# Strand pairing, greasy contacts and charge: tuning a minibinder against F-box protein PP2-A15

The target is F-box protein PP2-A15, a plant protein; F-box proteins typically help select substrates for ubiquitin ligases. The binder is a 63-residue minibinder. Both sequences are numbered from 1.

Target sequence: MQEVWLDRISGKICMSISSKALLITNVEDRRHWNWFPTEESRFHAVAYCQQVWWFELSGAVSFPFPPGIYTVTFRVHLGKIFKRLGRRACNFEHTHGWDLGPVRYELSTSDGQHTVNECFIDDAGQDDPIGNIRRGSWIEYKVGEFIVSTSDPVTEVRFSMKQIDCTHSKGGLCVDSVSITPSDLKVHPRKGV

Starting binder sequence: MKIEDFSDKAIKVLEEILKFAKKNGDDGFTVFFVSNPDSVTEIEEVSLDEIEEFLKEVKEERK

Co-folded model of the target and the binder:
Amino acid sequence: MQEVWLDRISGKICMSISSKALLITNVEDRRHWNWFPTEESRFHAVAYCQQVWWFELSGAVSFPFPPGIYTVTFRVHLGKIFKRLGRRACNFEHTHGWDLGPVRYELSTSDGQHTVNECFIDDAGQDDPIGNIRRGSWIEYKVGEFIVSTSDPVTEVRFSMKQIDCTHSKGGLCVDSVSITPSDLKVHPRKGV
Amino acid sequence: MKIEDFSDKAIKVLEEILKFAKKNGDDGFTVFFVSNPDSVTEIEEVSLDEIEEFLKEVKEERK
Repeated sequence: MQEVWLDRISGKICMSISSKALLITNVEDRRHWNWFPTEESRFHAVAYCQQVWWFELSGAVSFPFPPGIYTVTFRVHLGKIFKRLGRRACNFEHTHGWDLGPVRYELSTSDGQHTVNECFIDDAGQDDPIGNIRRGSWIEYKVGEFIVSTSDPVTEVRFSMKQIDCTHSKGGLCVDSVSITPSDLKVHPRKGV
Repeated sequence: MKIEDFSDKAIKVLEEILKFAKKNGDDGFTVFFVSNPDSVTEIEEVSLDEIEEFLKEVKEERK
């Protein structure tokens, strides 16, 4: 499931790719992964990682992006989302392990561009005073940037999010989507029709 | 879709999208149009058939 957003004036393109279109290692194992319905996703469901040792998601897209520089991000959420008394709430019971090692992001293109990036997605308050604000909100983690010189022939873009050292379990994470947006554009359109 | 509502850049992008979709068959994507400016965003979902008809009209007008 993919959404393409075209600005009628600027001609700029944004793309969103559902986690349902990603390759998620062991996604069929209900002990580790579940599809969780939510209105907070434009795709109406997110991949919920309860607990894994091998965390690995990847995807690829070929599309005639206009020439420009593009940023690729994963949209993720620490904690399971639910409603209590009509209010949004989060359950962090299974949220763990993300502070024990960084997540590795990779971006590559068919014309040879390649980026590797690492960051911690949870910093439960020890050395980072803003660590608690990462839980309970949607955060977009940057995979990298790529340059498009021409729309034809199209460039294949590959991206991944991994934590596969297997020294510890991690979990309690929702994965919604991957976005590909012009790097000079701050906000992806999210309002529905 | 009205021709005057689209810039020349956006029309060229639509031409490339349609060309790509025809070459690859059903690509499994949904197209949305937005109008900026930032404070009021009008969003319109469109089909590839609607894009094709629109681009045919653009060609007729530009002859």

The site posed a mixed chemical problem. The target offered a strand, Q2 to D7, whose backbone could pair with a binder strand. Around it lay greasy surface (target V4, W5, L6, F63, P64) interrupted by charge: acidic E3, D7 and D152, basic R8, K12 and K186. A binder had to cover the first without burying unmatched charge from the second.

The starting design laid its own strand, F29 to V34, along the target strand, with backbone hydrogen bonds from binder T30, F32 and V34. Its first helix set V13, L14, I17 and F20 against target L6, F63 and their neighbors. Binder F6, S7 and A10 met target R8.

Structures and outcomes here are computed, not measured: every effect on binding is inferred from how a structure prediction model rated the interface. Each variant was built on the incumbent, the best design so far, and compared with it.

## 1. D5Q

The predicted affinity conferred by D5Q roughly equaled that of the incumbent, so the starting design stayed in place. Binder residue 5 sits in the loop before the first helix. Both the original aspartate and the new glutamine only grazed target R8 and I9. With so light a contact, losing the negative charge probably had little to act on.

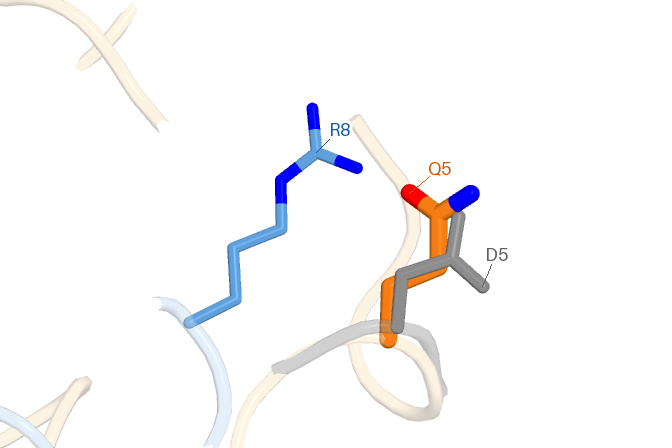
Close-up of D5Q near target R8, with the old side chain in gray, the new one in orange and the target in blue. Dashes in these pictures mark polar contacts in a single prediction; the text goes by what most predictions agree on, which may be fewer bonds.

## 2. F6Y+E16D+F32S

The binder was changed by F6Y+E16D+F32S, and the predicted consequence for binding was no clear net effect. The incumbent stayed. Y6 still lay against target R8. On the helix, E16 had sat near the like-charged target D152; D16 instead touched target P64 and hydrogen-bonded to S151. On the strand, S32 kept its backbone pairing and contact with target W5 but lost contact with E3. Gains on the helix may have offset the smaller side chain at 32.

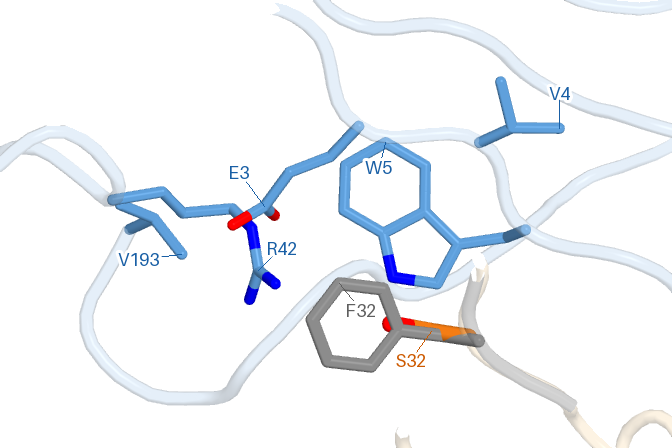
Close-up of F32S beside target E3, V4, W5, R42 and V193.

## 3. F20M+F32L

According to the prediction, the F20M+F32L variant bound the target about as well as the incumbent, which was retained. Helix residue F20 had covered target S62, F63, P64 and V154; M20 met only M15 and F63. Nearby, binder V13 and E16 picked up F63, while V13 gave up G11 and P66. L32 preserved every listed contact of F32. Both new side chains were still hydrophobic, which may be why little changed.

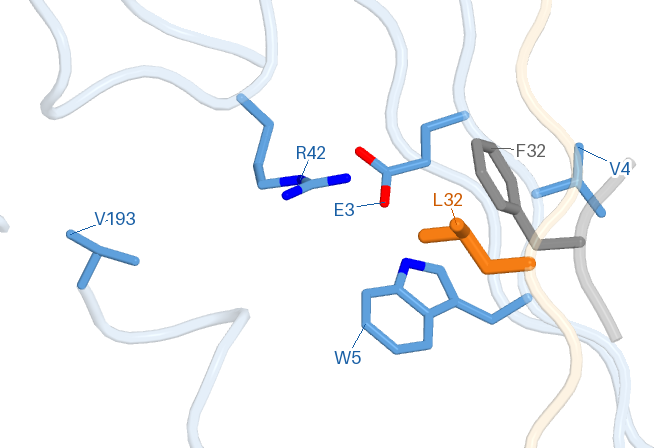
Close-up of F32L beside target E3, V4, W5, R42 and V193.

## 4. F6T+T30V

The thing to know about F6T+T30V is that it was predicted to leave the interaction with the target much as it was. The incumbent stayed. T6, far smaller than phenylalanine, made only slight contact with target R8. In the strand, V30 kept the backbone hydrogen bonds to target Q2 and V4 and added contact with M1. That extra hydrophobic contact may have compensated for the loss at 6, though the pair was not separated.

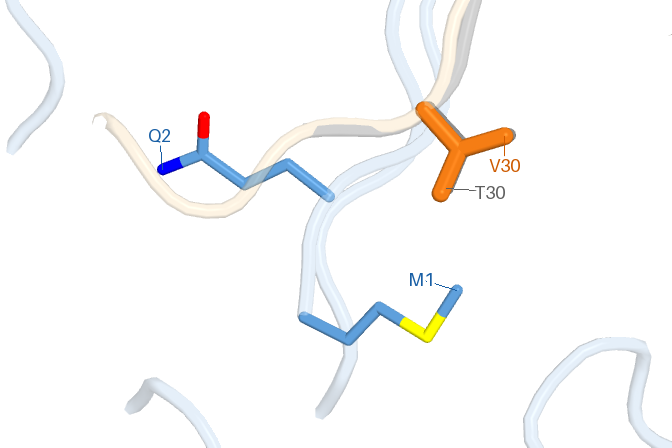
Close-up of T30V beside target M1 and Q2.

## 5. K19R+F32Y

Entry type: variant. Change: K19R+F32Y. Predicted verdict: neutral for binding, with the incumbent kept. Helix residue K19 had brushed target D152, and R19 lost even that. Strand residue Y32 retained the contacts of F32 and added a hydrogen bond to target E3. Tyrosine keeps the aromatic ring while adding a polar group, so a small gain there could have balanced a small loss at 19.

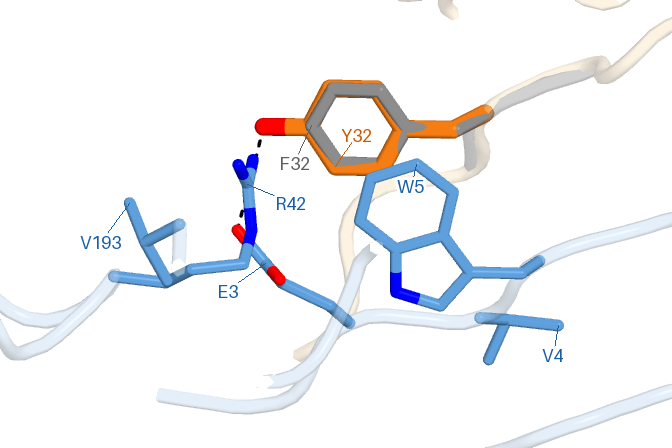
Close-up of F32Y beside target E3, V4, W5, R42 and V193.

## 6. F6Q

Introducing F6Q gave a predicted decline in binding, and the incumbent stayed. Where F6 had covered target R8, Q6 made only passing contact, and binder V13 lost target G11. Losing the aromatic ring may have contributed, but T6 also gave up most of this contact without a clear penalty when paired with T30V. The contacts therefore do not fully explain the result.

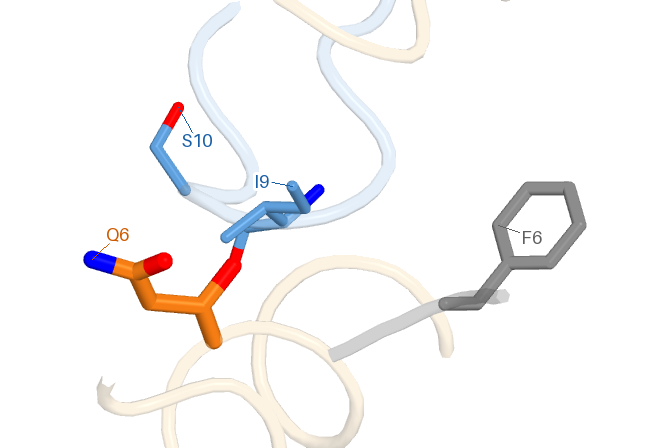
Close-up of F6Q near target I9 and S10, with the old binder laid onto the new pose.

## 7. F33V

The predicted affinity conferred by F33V exceeded that of the incumbent, and V33 was carried forward. In the binder's strand, F33 had touched target L6 and R8; V33 kept only R8, while binder D5 moved into contact with the same arginine. The smaller side chain may have let the acidic D5 approach its opposite charge. Contact count alone would not have suggested a gain.

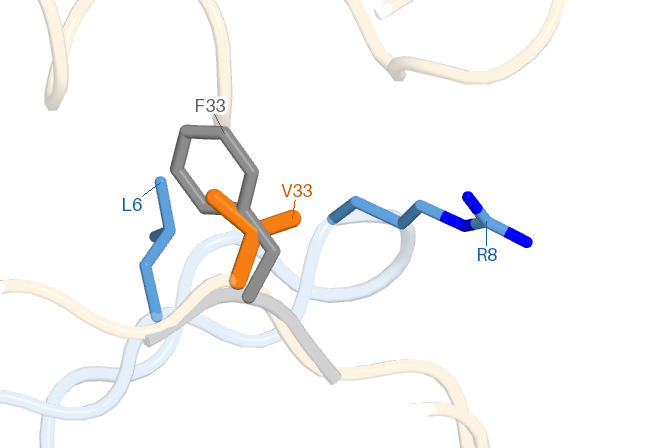
Close-up of F33V beside target L6 and R8.

## 8. V40R+E57R

The binder was changed by V40R+E57R, and the predicted consequence for binding was enhancement. Both arginines joined the incumbent. Loop residue 40 had made no lasting contact; R40 now skimmed target W5 and C14. Residue 57, on the second helix, touched nothing on the target before or after. Binder D5 lost its contact with R8. Arginine's longer reach may have helped at 40, but the contacts explain little, and the two changes were not tested apart.

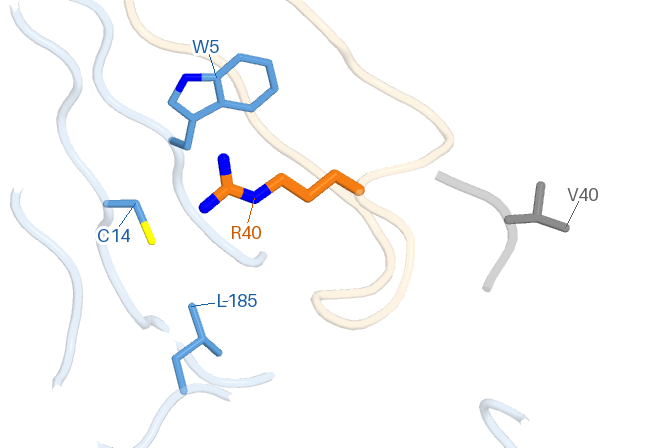
Close-up of V40R near target W5, C14 and L185, with the old binder laid onto the new pose.

## 9. G28Q+T30N+D38H

According to the prediction, the G28Q+T30N+D38H variant bound the target no differently, within the resolution of the call, from the incumbent, which stayed. Q28, at the start of the strand, gained a backbone hydrogen bond with target Q2. N30 kept both of T30's backbone bonds. H38 lost the light contact D38 had made around target K186, and binder V33 regained L6. Removing a negative charge near a lysine may have offset the gains.

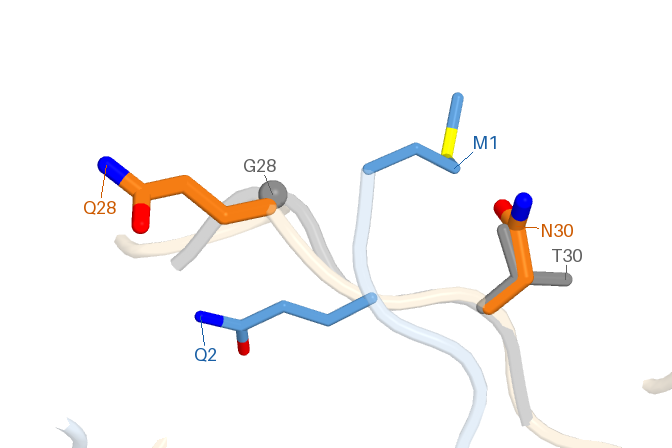
Close-up of G28Q and T30N beside target M1 and Q2.

## 10. F32Q

The thing to know about F32Q is that it was predicted to weaken the interaction with the target. The incumbent stayed. Q32 kept the same listed partners as F32: side-chain contact with target E3 and W5, backbone bonds with V4 and L6. Trading an aromatic ring for a polar chain beside W5 is a possible cause, but S32 brought no clear loss in its earlier combination, so the contacts leave this unsettled.

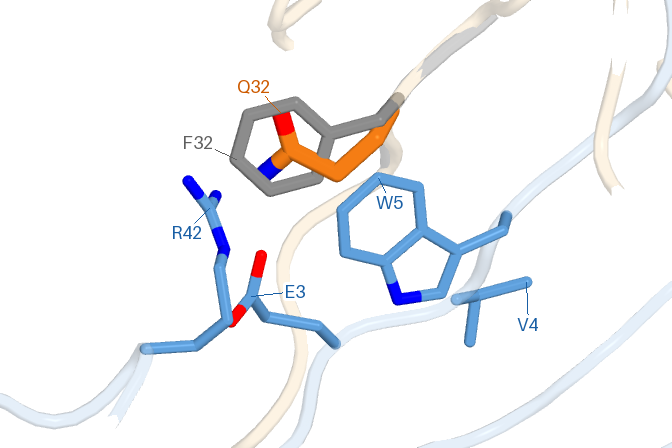
Close-up of F32Q beside target E3, V4, W5 and R42.

## 11. V34Y

Entry type: variant. Change: V34Y. Predicted verdict: neutral for binding, and the incumbent was kept. Strand residue V34 had covered target W5; the larger Y34 also reached L6, D7 and P189, with its backbone bonds intact. Binder V33 gained L6, but binder P37 lost D7. The added bulk evidently bought contact without a clear predicted benefit, perhaps because it disturbed the neighboring loop.

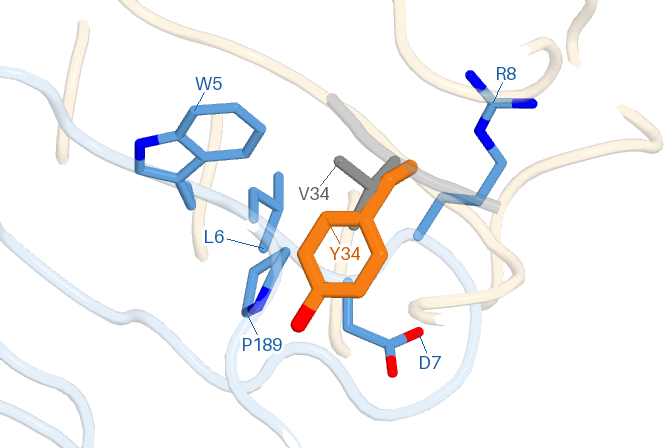
Close-up of V34Y beside target W5, L6, D7, R8 and P189.

## 12. K9E+E42H

Introducing K9E+E42H gave no clear shift in predicted binding, so the incumbent stayed. E9, on the first helix, grazed target S10 and G11 just as K9 had. H42, in a loop, touched target R8 as lightly as E42. Neither position was leaning hard on the target, which may be why altering charge at both mattered little.

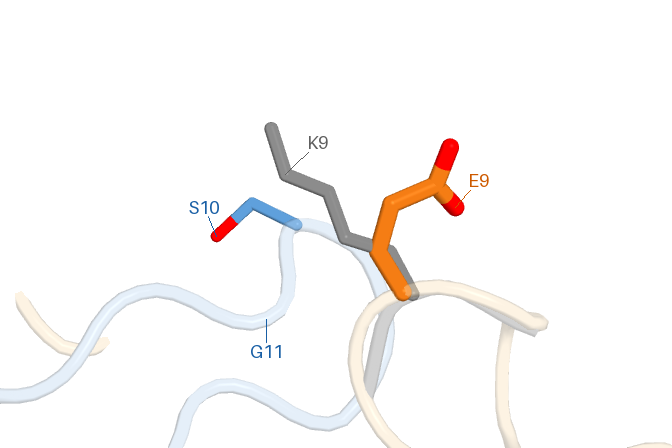
Close-up of K9E near target S10 and G11.

## 13. I17M+F32D

The predicted affinity conferred by I17M+F32D trailed that of the incumbent, which was retained. M17 still covered target F63. D32, however, placed a negative charge near target E3, and the strand pairing suffered: binder T30 lost its backbone bonds with Q2 and V4, and F29 lost Q2. Repulsion between like charges is a plausible reason, although the two changes came together.

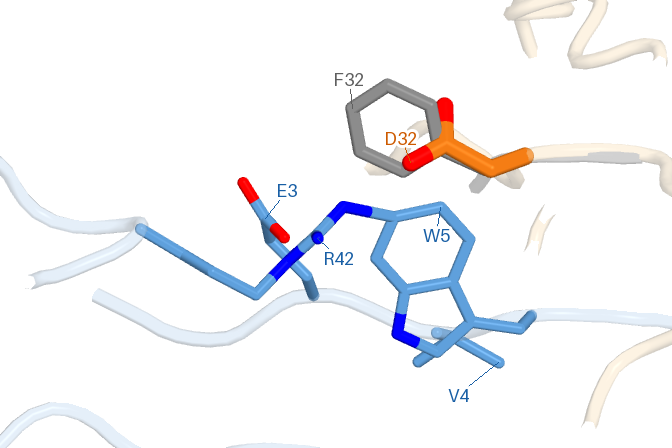
Close-up of F32D beside target E3, V4, W5 and R42.

## 14. A10L+T30Q+F32Y

The binder was changed by A10L+T30Q+F32Y, and the predicted consequence for binding was severe impairment. The incumbent stayed. Helix residue L10 reached target L6, R8 and G11, where A10 had met only R8. Q30 and Y32 kept their predecessors' contacts. But binder S7 lost all its hydrogen bonds and contact with target R8 and I9. Leucine's extra bulk may have crowded that loop; no single change was isolated.

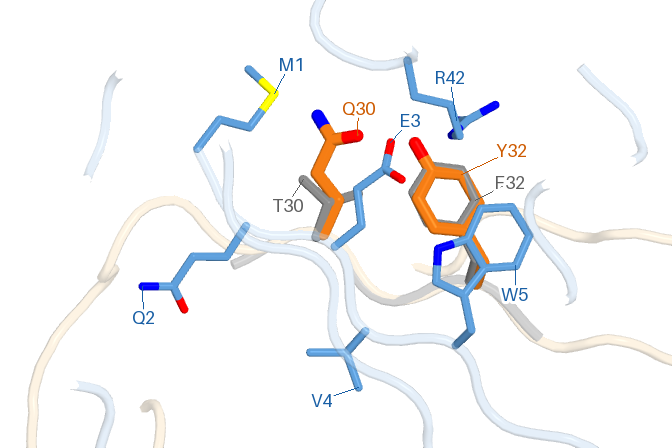
Close-up of T30Q and F32Y beside target M1, Q2, E3, V4, W5 and R42.

## 15. K9E+F32V+V34L

According to the prediction, the K9E+F32V+V34L variant bound the target far worse than the incumbent, which stayed. E9 and V32 kept the old contacts, and L34 added target L6 and D7. Elsewhere, binder V13 lost P66, P37 exchanged D7 for I9, and K19 lost its salt bridge with D152. Losing that pairing of opposite charges may have contributed, but the contacts do not account for so large a drop.

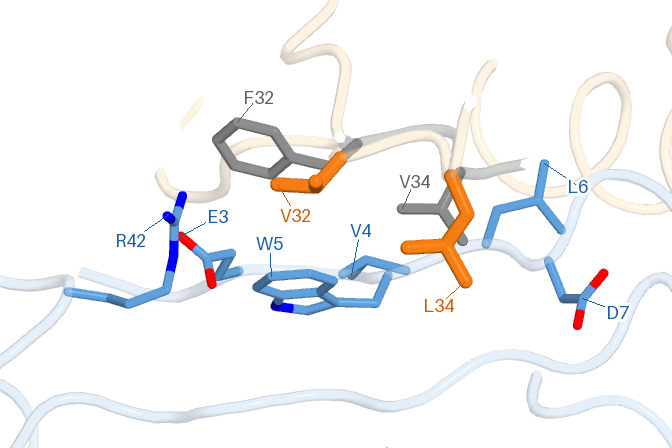
Close-up of F32V and V34L beside target E3, V4, W5, L6, D7 and R42.

## 16. L14V+I17V

The thing to know about L14V+I17V is that it was predicted to weaken the interaction with the target. The incumbent stayed. On the first helix, V14 still met target L6 and V17 still met F63. Binder S35 gained a hydrogen bond to R8, while K19 lost its salt bridge with D152. Both valines are smaller than what they replaced, so thinner hydrophobic cover is a likely contributor.

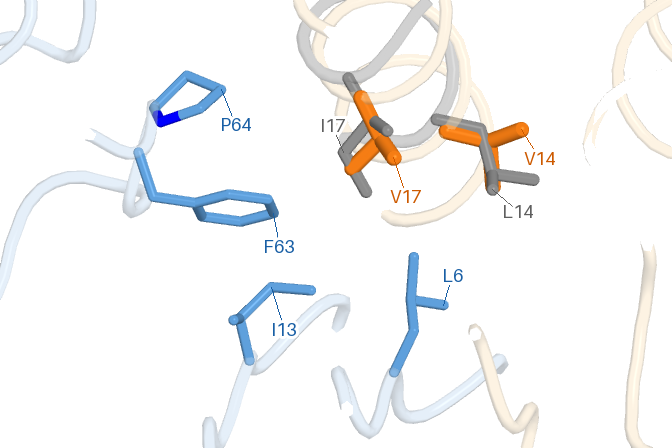
Close-up of L14V and I17V beside target L6, I13, F63 and P64.

## 17. G28S+P37L+D38E

Entry type: variant. Change: G28S+P37L+D38E. Predicted verdict: stabilizing for binding, and all three changes were carried forward. S28 still only skimmed the target, at M1 and Q2. In the loop after the strand, P37 had touched D7 and L185; L37 also covered W5, K12, I13 and C14, and its backbone hydrogen-bonded to D7. E38 settled against L185 and K186, its side chain hydrogen-bonding to K186's backbone. Greater hydrophobic reach at 37 may have helped, but the three were not separated.

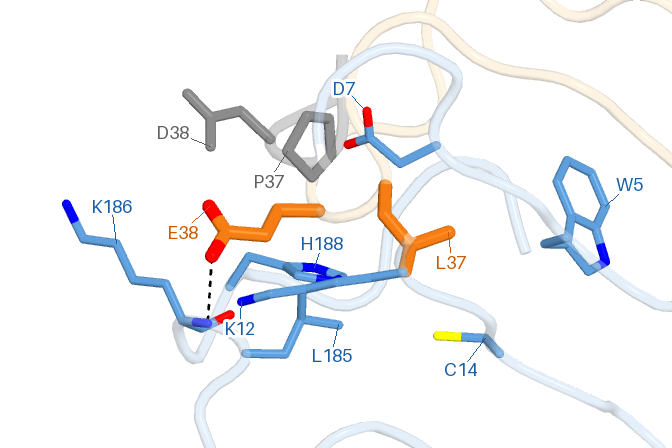
Close-up of P37L and D38E beside target W5, D7, K12, C14, L185, K186 and H188.

## 18. E38Y

Introducing E38Y gave no clear shift in predicted binding, and the incumbent stayed. Y38 left target L185 and K186 for H188 and R190, with side-chain hydrogen bonds to the backbones of R190 and K191. One set of contacts replaced another, which may explain the even result.

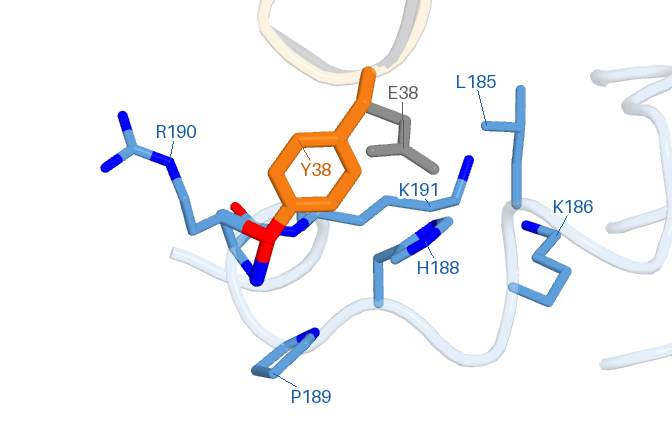
Close-up of E38Y beside target L185, K186, H188, P189, R190 and K191.

## The final design

The best design overall was the G28S+P37L+D38E variant, which also carried F33V, V40R and E57R. Its predicted binding was far better than that of the starting design, with a confidently predicted interface.

Final binder sequence: MKIEDFSDKAIKVLEEILKFAKKNGDDSFTVFVVSNLESRTEIEEVSLDEIEEFLKRVKEERK

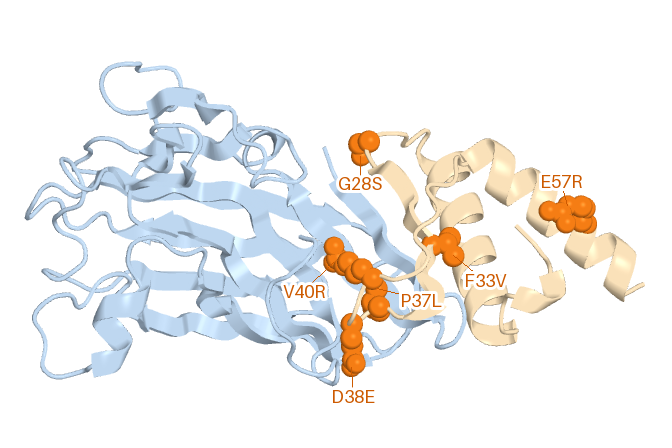
The whole final complex, with the target in pale blue, the binder in pale orange and the side chains that differ from the start as orange spheres.

## What this target wants from a binder

The predictions favor a binder strand paired with target Q2 to R8 through its backbone. At position 30, that pairing survived several side chains. Position 32 is best kept aromatic: glutamine there was predicted to weaken binding, and aspartate did so in combination, near target E3. The serine and leucine combinations showed no clear loss, so the preference is not absolute. At 33, compact valine was favored over phenylalanine.

On the first helix, the predictions favor keeping L14 and I17 as full-sized hydrophobic residues over target L6 and F63, since shrinking both together cost predicted binding. K19 suits the acidic D152. A small residue at 10 looks prudent beside the S7 loop, though the leucine there was tested only in company.

In the loops, phenylalanine or tyrosine at 6 suits target R8 better than glutamine. Leucine at 37, glutamate at 38 and arginine at 40 belong to favored combinations, but their separate shares are unknown; tyrosine at 38 looked equally acceptable.

What to avoid is negative charge facing E3, and bulk added for contact alone: tyrosine at 34 reached more of the target with no clear predicted gain.